# Fitting a helical minibinder to a DUF1801 protein

The site poses a problem of mixed chemistry. Aromatic and aliphatic side chains lie exposed on strands and loops, with lysines and arginines close by, so a binder has to cover a greasy surface while accommodating charged neighbours.

The target is a DUF1801 domain-containing protein from a Chitinophagaceae bacterium, possibly just one domain of it: MPGNVDAYLFTLTDPQQIIANRLRLLLFELVPEIQEKLSFNIPFYHYFGMFCYINAIPDGIDLGFCRGKDLVEEFPHLESRNRAIVASVTLYSLTDIYEKEVRAMIVAAALWNEEAKKKKIPMVKKMKPLKESSR

The starting design is a 63-residue minibinder that faces the site with helices 1 and 3: QEEEEEEEELEFARYLIERLARKATTEEEKKVAARLSEALANGLFNSAVPEEDYQYLTRQLRQ

Co-folded model of the target and the binder:
């Protein structure tokens, strides 16, 4: 049985709880066919593959997009830092959702997931083996 | 569909575990990385991972 996102959200304190609940509503509003499950003990969302996740941080929420690195040039508040595929936006209030253009991020990420799936672009790029044969 | 989704999630888990292993500095982090790597290799990741270990993976999502 899939994990219980309702239980996860219930355990959060504010401001994490109110932000996370709003993001959940926005995700279903903007991407009606999105699928929700608990992965790695946090809410993950699937739409043409792995799509995004809601991760609690001190005093806020990190909304991460699994193909987010491909979107960072379009969205100044979307940050990839040292992460190879994901990029996330950090939210400390409901106002941040508006000010950091989260609605637009969700729509753009959904369109990209659909296109990437159609073009067969893998989410996780193959890395060279850590150990090479010594032959 | 469901098989394809599960495979993608396991590949994402592998990515996070490999990041954890590369960045591990404390003995606890190294033990967790080894434990998660073994669970993944044995096909037990979804069934045998202690709940406290997941926080080490979600930290990789923030770094």

All structures and changes in binding described here are computed, and none has been confirmed by measurement. Each trial makes substitutions in the binder's parent sequence, the best design up to that point, and is compared with it.

## The periphery and helix 3

The binder's E4, early in helix 1, forms a salt bridge with target K117. Will E4D let the binder engage the target more strongly? No, it is predicted to bind about as strongly, and the parent stays. The shorter aspartate only grazes K117, which suggests that this bridge contributes little.

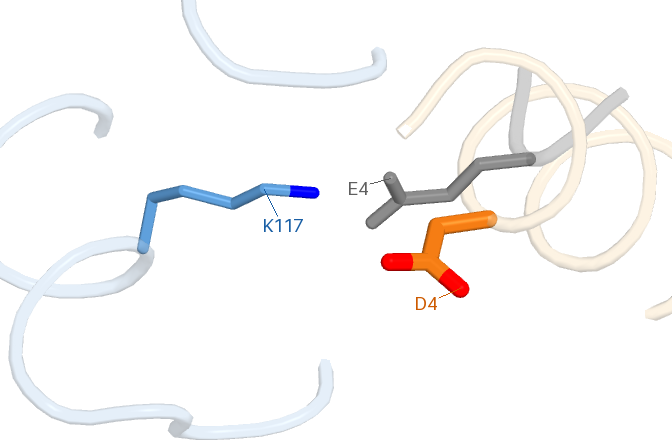
E4D beside target K117, with the old side chain in gray, the new one in orange and the target in blue. Each close-up shows one of several predicted models, with close polar atoms joined by dashes; the description keeps to bonds found in a majority of the models.

The binder's S37, in helix 2, has no steady contact with the target. Would ordering S37A give you a better binder? No, an equivalent one is predicted, so it is not kept. Alanine makes no steady contact either, and its preference for helices brings no evident gain.

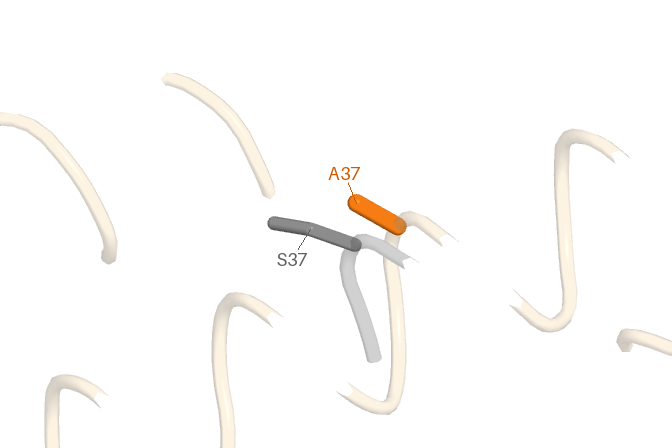
S37A, with no target residue near enough to be drawn.

In helix 3, the binder's L57 rests against target F40. Is the L57W variant a stronger binder? No, it is predicted to be far weaker and is dropped. No reliable bound arrangement emerges. The indole ring may be too bulky for a space that leucine fills.

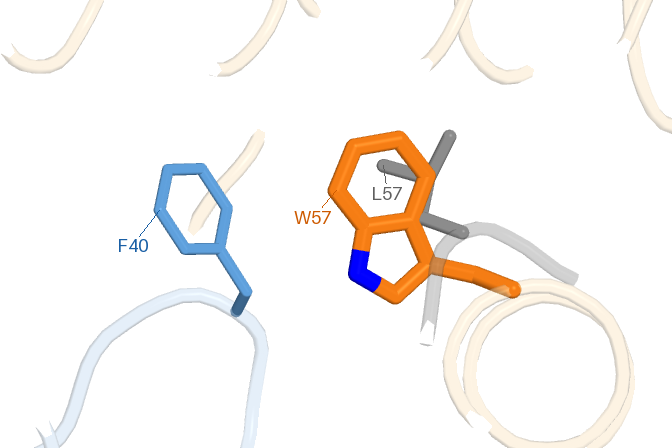
L57W next to target F40.

## Polar contacts and the hydrophobic patch

The next trial combines E9A, R22L and E51F. The binder's E9 pairs with target K37, hydrogen-bonds to S39 and touches M50. Binder R22 has no steady partner, and E51 brushes target N41. Will this set engage the target more strongly? No, less strongly in the prediction, and the parent stays.

The new F51 reaches target M1, P2 and N41, while L22 finds no partner. A9 gives up both polar bonds, and binder E5 loses target H46. Those losses plausibly outweigh the added hydrophobic contact, though no substitution is isolated.

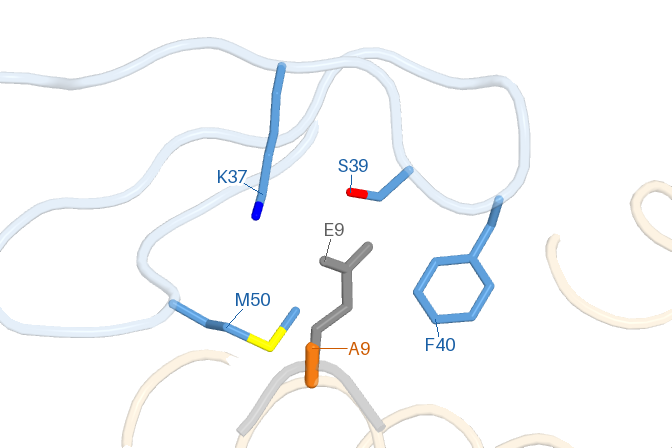
E9A among target K37, S39, F40 and M50.

Now take E8S, R19L and Q63W. The binder's E8 lies against target G49, M50 and M123 and hydrogen-bonds to the M50 backbone. Binder R19 bonds to the backbone of target N82 and touches R83, while Q63 skims both. Would ordering this variant give you a better binder? No, the prediction is an equivalent one, and it is not adopted.

S8 keeps G49 and the backbone bond, L19 turns to target M127, and W63 meets target D62, R81 and R83. Elsewhere some contacts form and others lapse, including the bond from binder E5 to target H46. Gains and losses may cancel.

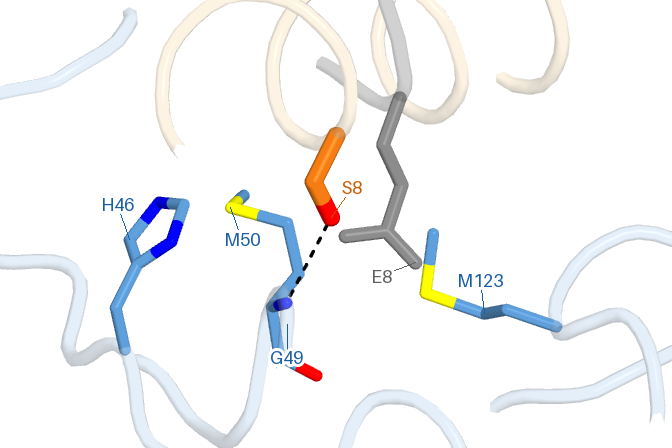
E8S with target H46, G49, M50 and M123.

Near the end of helix 3, the binder's L61 sits against target Y53 and makes backbone hydrogen bonds with Y53 and R83. Is the L61S variant a stronger binder? No, it is predicted to be much weaker, with no dependable placement on the target, and is discarded. Serine could still make backbone bonds, so the missing hydrophobic side chain is the likelier cause.

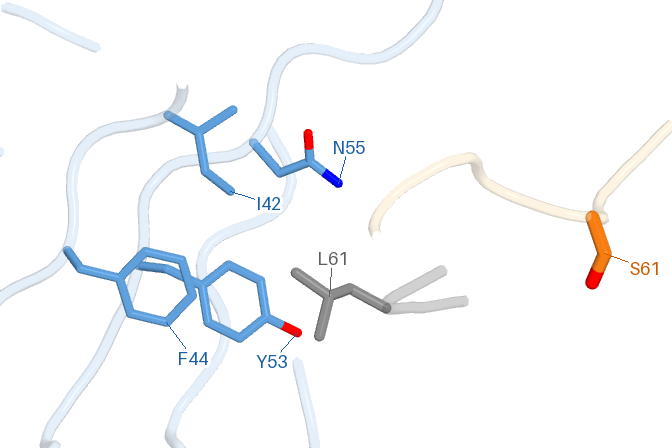
L61S, overlaid on the parent's pose, with target I42, F44, Y53 and N55.

From a loop, the binder's F45 leans on target F40. Will F45L let the binder engage more strongly? No, about as strongly by prediction, so the parent stands. Leucine keeps the contact, and binder N46 gains a hydrogen bond to the F40 backbone. An aromatic ring appears optional here.

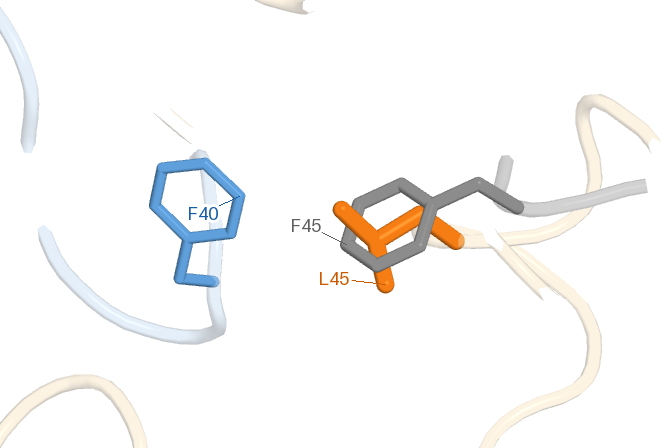
F45L against target F40.

## The inner face of helix 1

E8N, F12S and A13V come together. The binder's F12 nestles among target F40, F44, M50, I85, V86 and M123. Binder A13 touches target F40, and E8 lies by M50. Would ordering this set give you a better binder? No, a far worse one is predicted, and it is set aside.

The complex cannot be modelled with confidence. Serine would leave the hydrophobic pocket largely empty, which makes F12S the leading suspect, but the other substitutions may contribute.

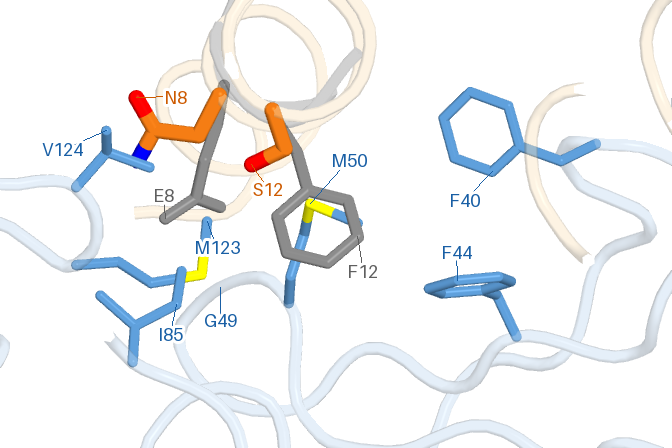
F12S and E8N, overlaid on the parent's pose, with target residues including F40, F44, M50 and I85.

Consider E8V, E9K and R22K, which replace the binder's glutamates beside target M50 and K37 and an arginine with no steady partner. Is this variant a stronger binder? No, it is predicted to be far weaker, has no trustworthy bound structure and is not kept. Lysine at position 9 would face the like charge of target K37, and valine suits helices poorly. Either could be responsible.

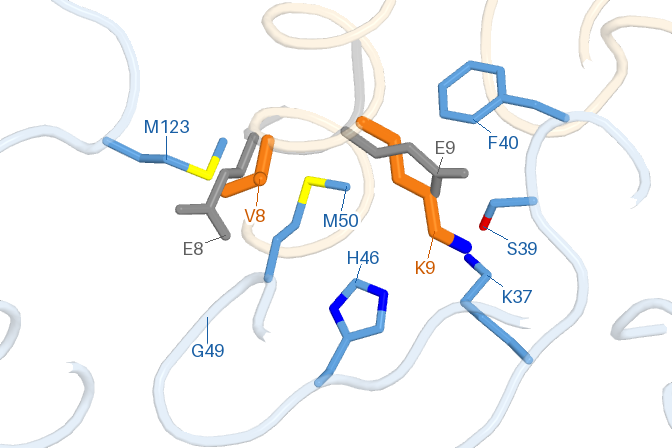
E8V and E9K, overlaid on the parent's pose, with target residues including K37, S39 and M50.

F12L, L16A and E51Y alter the binder's pocket-filling phenylalanine, a leucine that grazes target F40 and a glutamate that grazes target N41. Will they let the binder engage more strongly? No, far less strongly in the prediction, and the parent remains. The binder's placement becomes uncertain. Shrinking side chains one helical turn apart may leave a gap in the hydrophobic face.

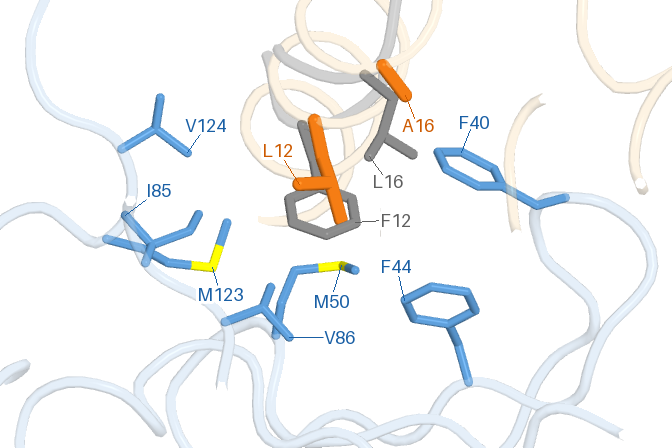
F12L and L16A with target residues including F40, F44, M50 and I85.

Another trial combines E4D, F12L and L16W, changing the bridge to target K117, the pocket residue and the leucine near target F40. Would ordering it give you a better binder? No, a much worse one is expected, so it is dropped.

Again there is no reliable complex. E4D was neutral alone, which points toward positions 12 and 16. Every variant lacking F12 has fared badly, although none changed that residue alone.

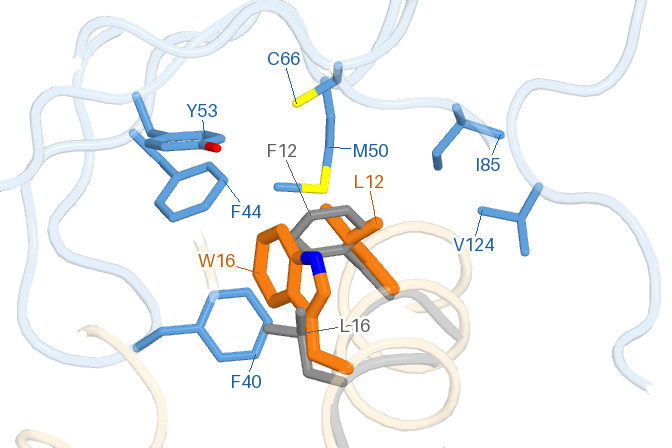
F12L and L16W with target residues including F40, F44, Y53 and C66.

Next come E8W, R19Y and R62E. The binder's E8 lies by target G49 and M50, its R19 bonds to the target's N82 backbone, and its R62 rests on target I57. Is this variant a stronger binder? No, it is predicted to be far weaker and is left behind. With no credible bound structure, the cause is open. Tryptophan may crowd a spot where small serine was accommodated.

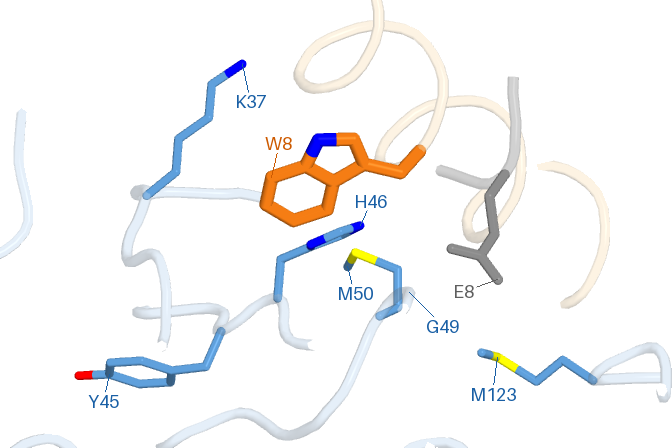
E8W with target residues including H46, G49, M50 and M123.

## The flanks of helix 1

The binder's E5 touches target H46 and hydrogen-bonds to it. Will E5R let the binder engage the target more strongly? Yes, more strongly by prediction, and this variant becomes the parent sequence.

Arginine lies along both Q35 and H46 of the target. Binder E8 trades its contacts with target M50 and M123 for a salt bridge to K117, and binder F12 gains target C66. The longer side chain probably covers more surface, and its charge may also ease repulsion within this glutamate-rich helix.

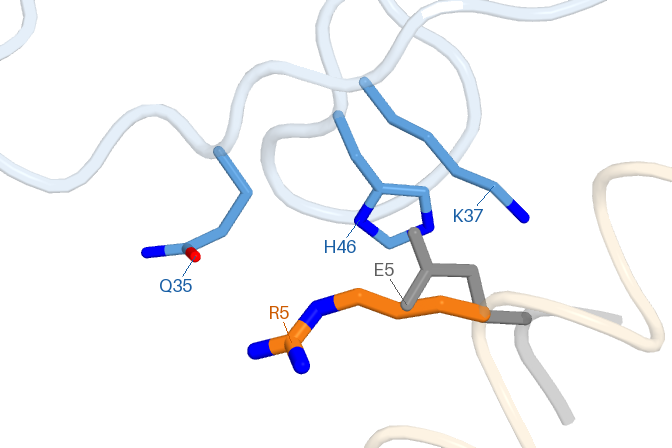
E5R with target Q35, K37 and H46.

On this parent, try E18D, R19Y and F45L. The binder's E18 skims target M127, its R19 engages target N82 and R83, and its F45 meets target F40. Would ordering the set give you a better binder? No, a far worse one is predicted, and it is not adopted.

D18 still skims M127, L45 keeps F40, and Y19 keeps the N82 bond but loses R83. These small changes do not explain so large a drop. F45L was neutral earlier, so aspartate's poor helix propensity or the tyrosine's shape may matter more.

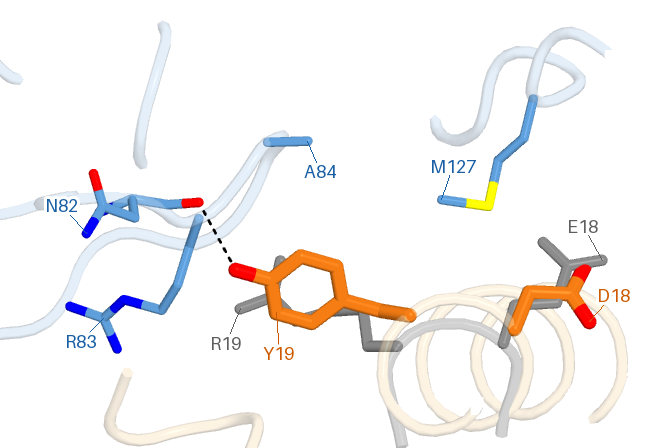
R19Y and E18D with target N82, R83, A84 and M127.

The binder's Y15 covers target I85 and V124. Is the Y15L variant a stronger binder? No, it is predicted to be weaker, and tyrosine stays. Leucine holds V124 but loses I85, while target F40 gains binder F12 and loses binder L57. The smaller side chain may seat the helix differently.

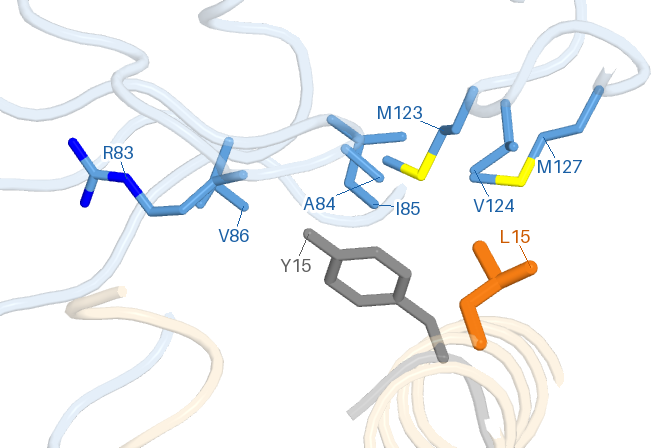
Y15L with target residues including A84, I85 and V124.

Then come E8L, E9W and K23S. The binder's E8 now bonds to target H46 and K117, its E9 bonds to target K37 and S39, and its K23 brushes target N82. Will the set engage the target more strongly? No, far less strongly in the prediction, and it is discarded. No convincing complex forms, plausibly because hydrophobic side chains cannot replace the glutamates' salt bridges and hydrogen bonds.

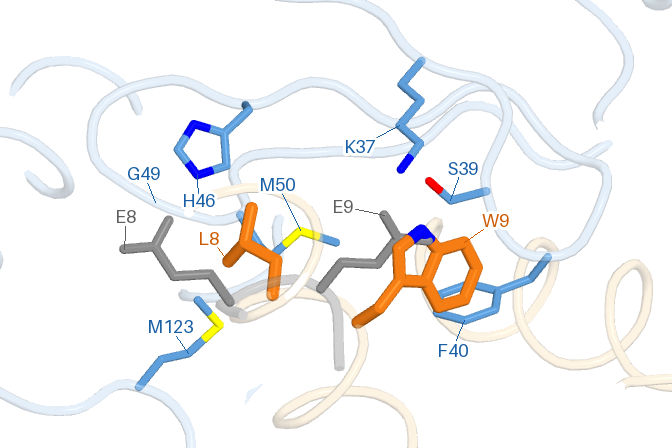
E8L and E9W, overlaid on the parent's pose, with target residues including K37, S39 and H46.

Y15F removes just the hydroxyl from the binder's tyrosine over target I85 and V124. Would ordering it give you a better binder? No, a far worse one is predicted, so the parent stays.

Phenylalanine keeps both contacts and adds target A84 and M127. Binder F12 swaps target C66 for F40, and binder L57 loses F40. The contacts do not account for the size of the loss. Both Y15L and Y15F lack the hydroxyl, so it may matter. Y15 did hydrogen-bond to the target's A84 backbone in the starting design, although that bond is not evident in this parent.

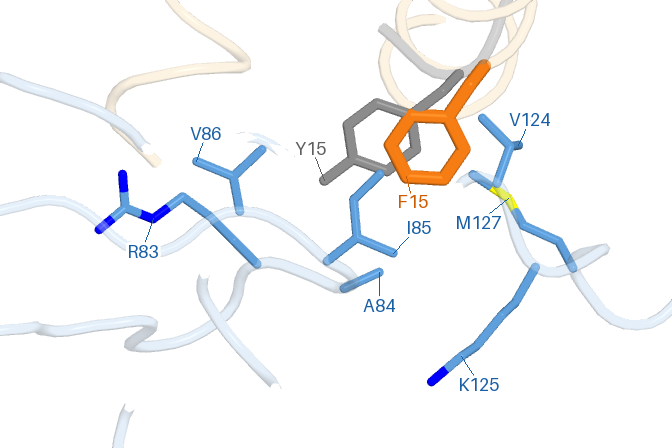
Y15F with target residues including A84, I85, V124 and M127.

Y15F, L16V and R22H together replace that tyrosine, the leucine now resting on target F40 and an arginine that grazes target M127 and L130. Is this variant a stronger binder? No, it is predicted to be much weaker, cannot be placed reliably and is dropped. Y15F alone caused a large loss, so little can be inferred about its companions.

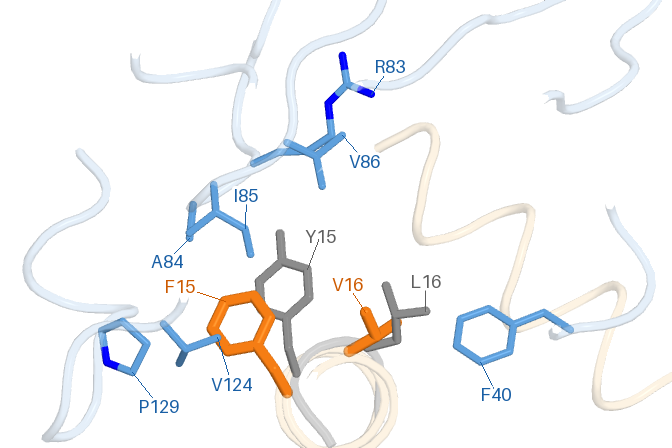
Y15F and L16V with target residues including F40, A84, I85 and V124.

## Helix 3 and the target's strands

Take K23N, D53Y and T58V. The binder's K23 brushes target N82, its D53 has no steady partner, and its T58 sits against target I42. Will these substitutions let the binder engage more strongly? Yes, more strongly by prediction, and all are carried forward.

Neither N23 nor the binder's new Y53 contacts the target steadily, and binder L61 loses its backbone bond to the target's Y53. V58 stays on I42, where exchanging a hydroxyl for a methyl should suit the hydrophobic neighbour. That is a plausible source of the gain, but the trial does not isolate it.

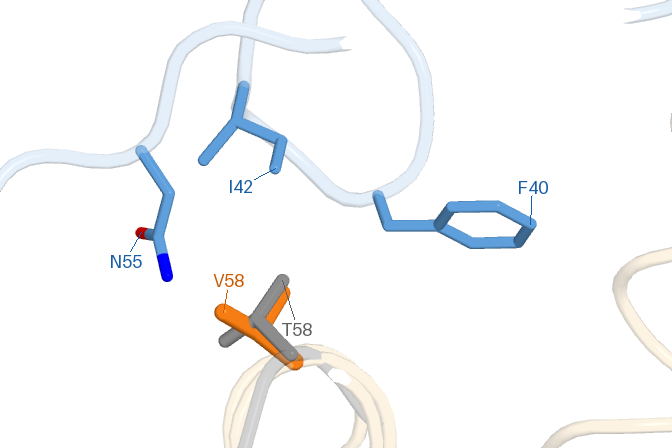
T58V with target F40, I42 and N55.

## The whole interface

The best design carries E5R, K23N, D53Y and T58V. It has a confidently modelled interface and is predicted to bind far better than the starting design.

Its sequence is: QEEEREEEELEFARYLIERLARNATTEEEKKVAARLSEALANGLFNSAVPEEYYQYLVRQLRQ

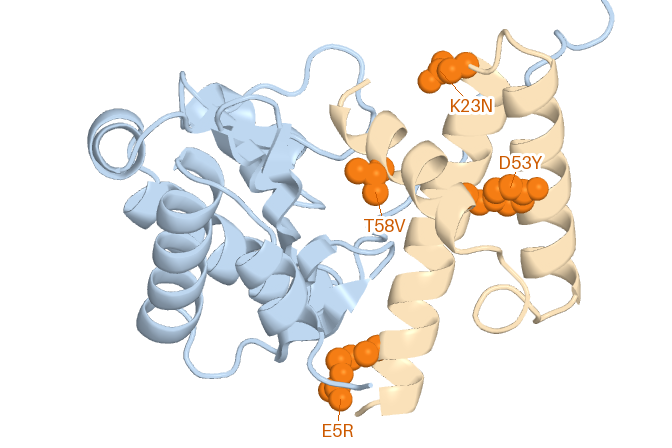
The final complex, with the target in pale blue, the binder in pale orange and the substituted side chains as orange spheres.

The predictions favor a hydrophobic centre with well-fitted side chains. Binder F12 fills the pocket formed by target F44, M50, C66, I85, V86 and M123, and tyrosine at binder position 15 covers target I85 and V124. The binder's A13, L16, F45, Y54 and L57 surround target F40, with leucine also acceptable at 45. Along helix 3, leucine at 61 suits target Y53, and valine at 58 appears to suit target I42.

At the rim, they favor a binder arginine at 5 along target Q35 and H46, and glutamates at 8 and 9 facing target K117 and K37. Binder position 4 accepts either acidic residue.

They disfavor tryptophan at binder position 57, serine at 61, and leucine or phenylalanine at 15. On the less direct evidence of combined substitutions, they also argue against shrinking F12, resizing L16, removing the charge of E9, or placing a hydrophobic residue at 8 or tyrosine at 19.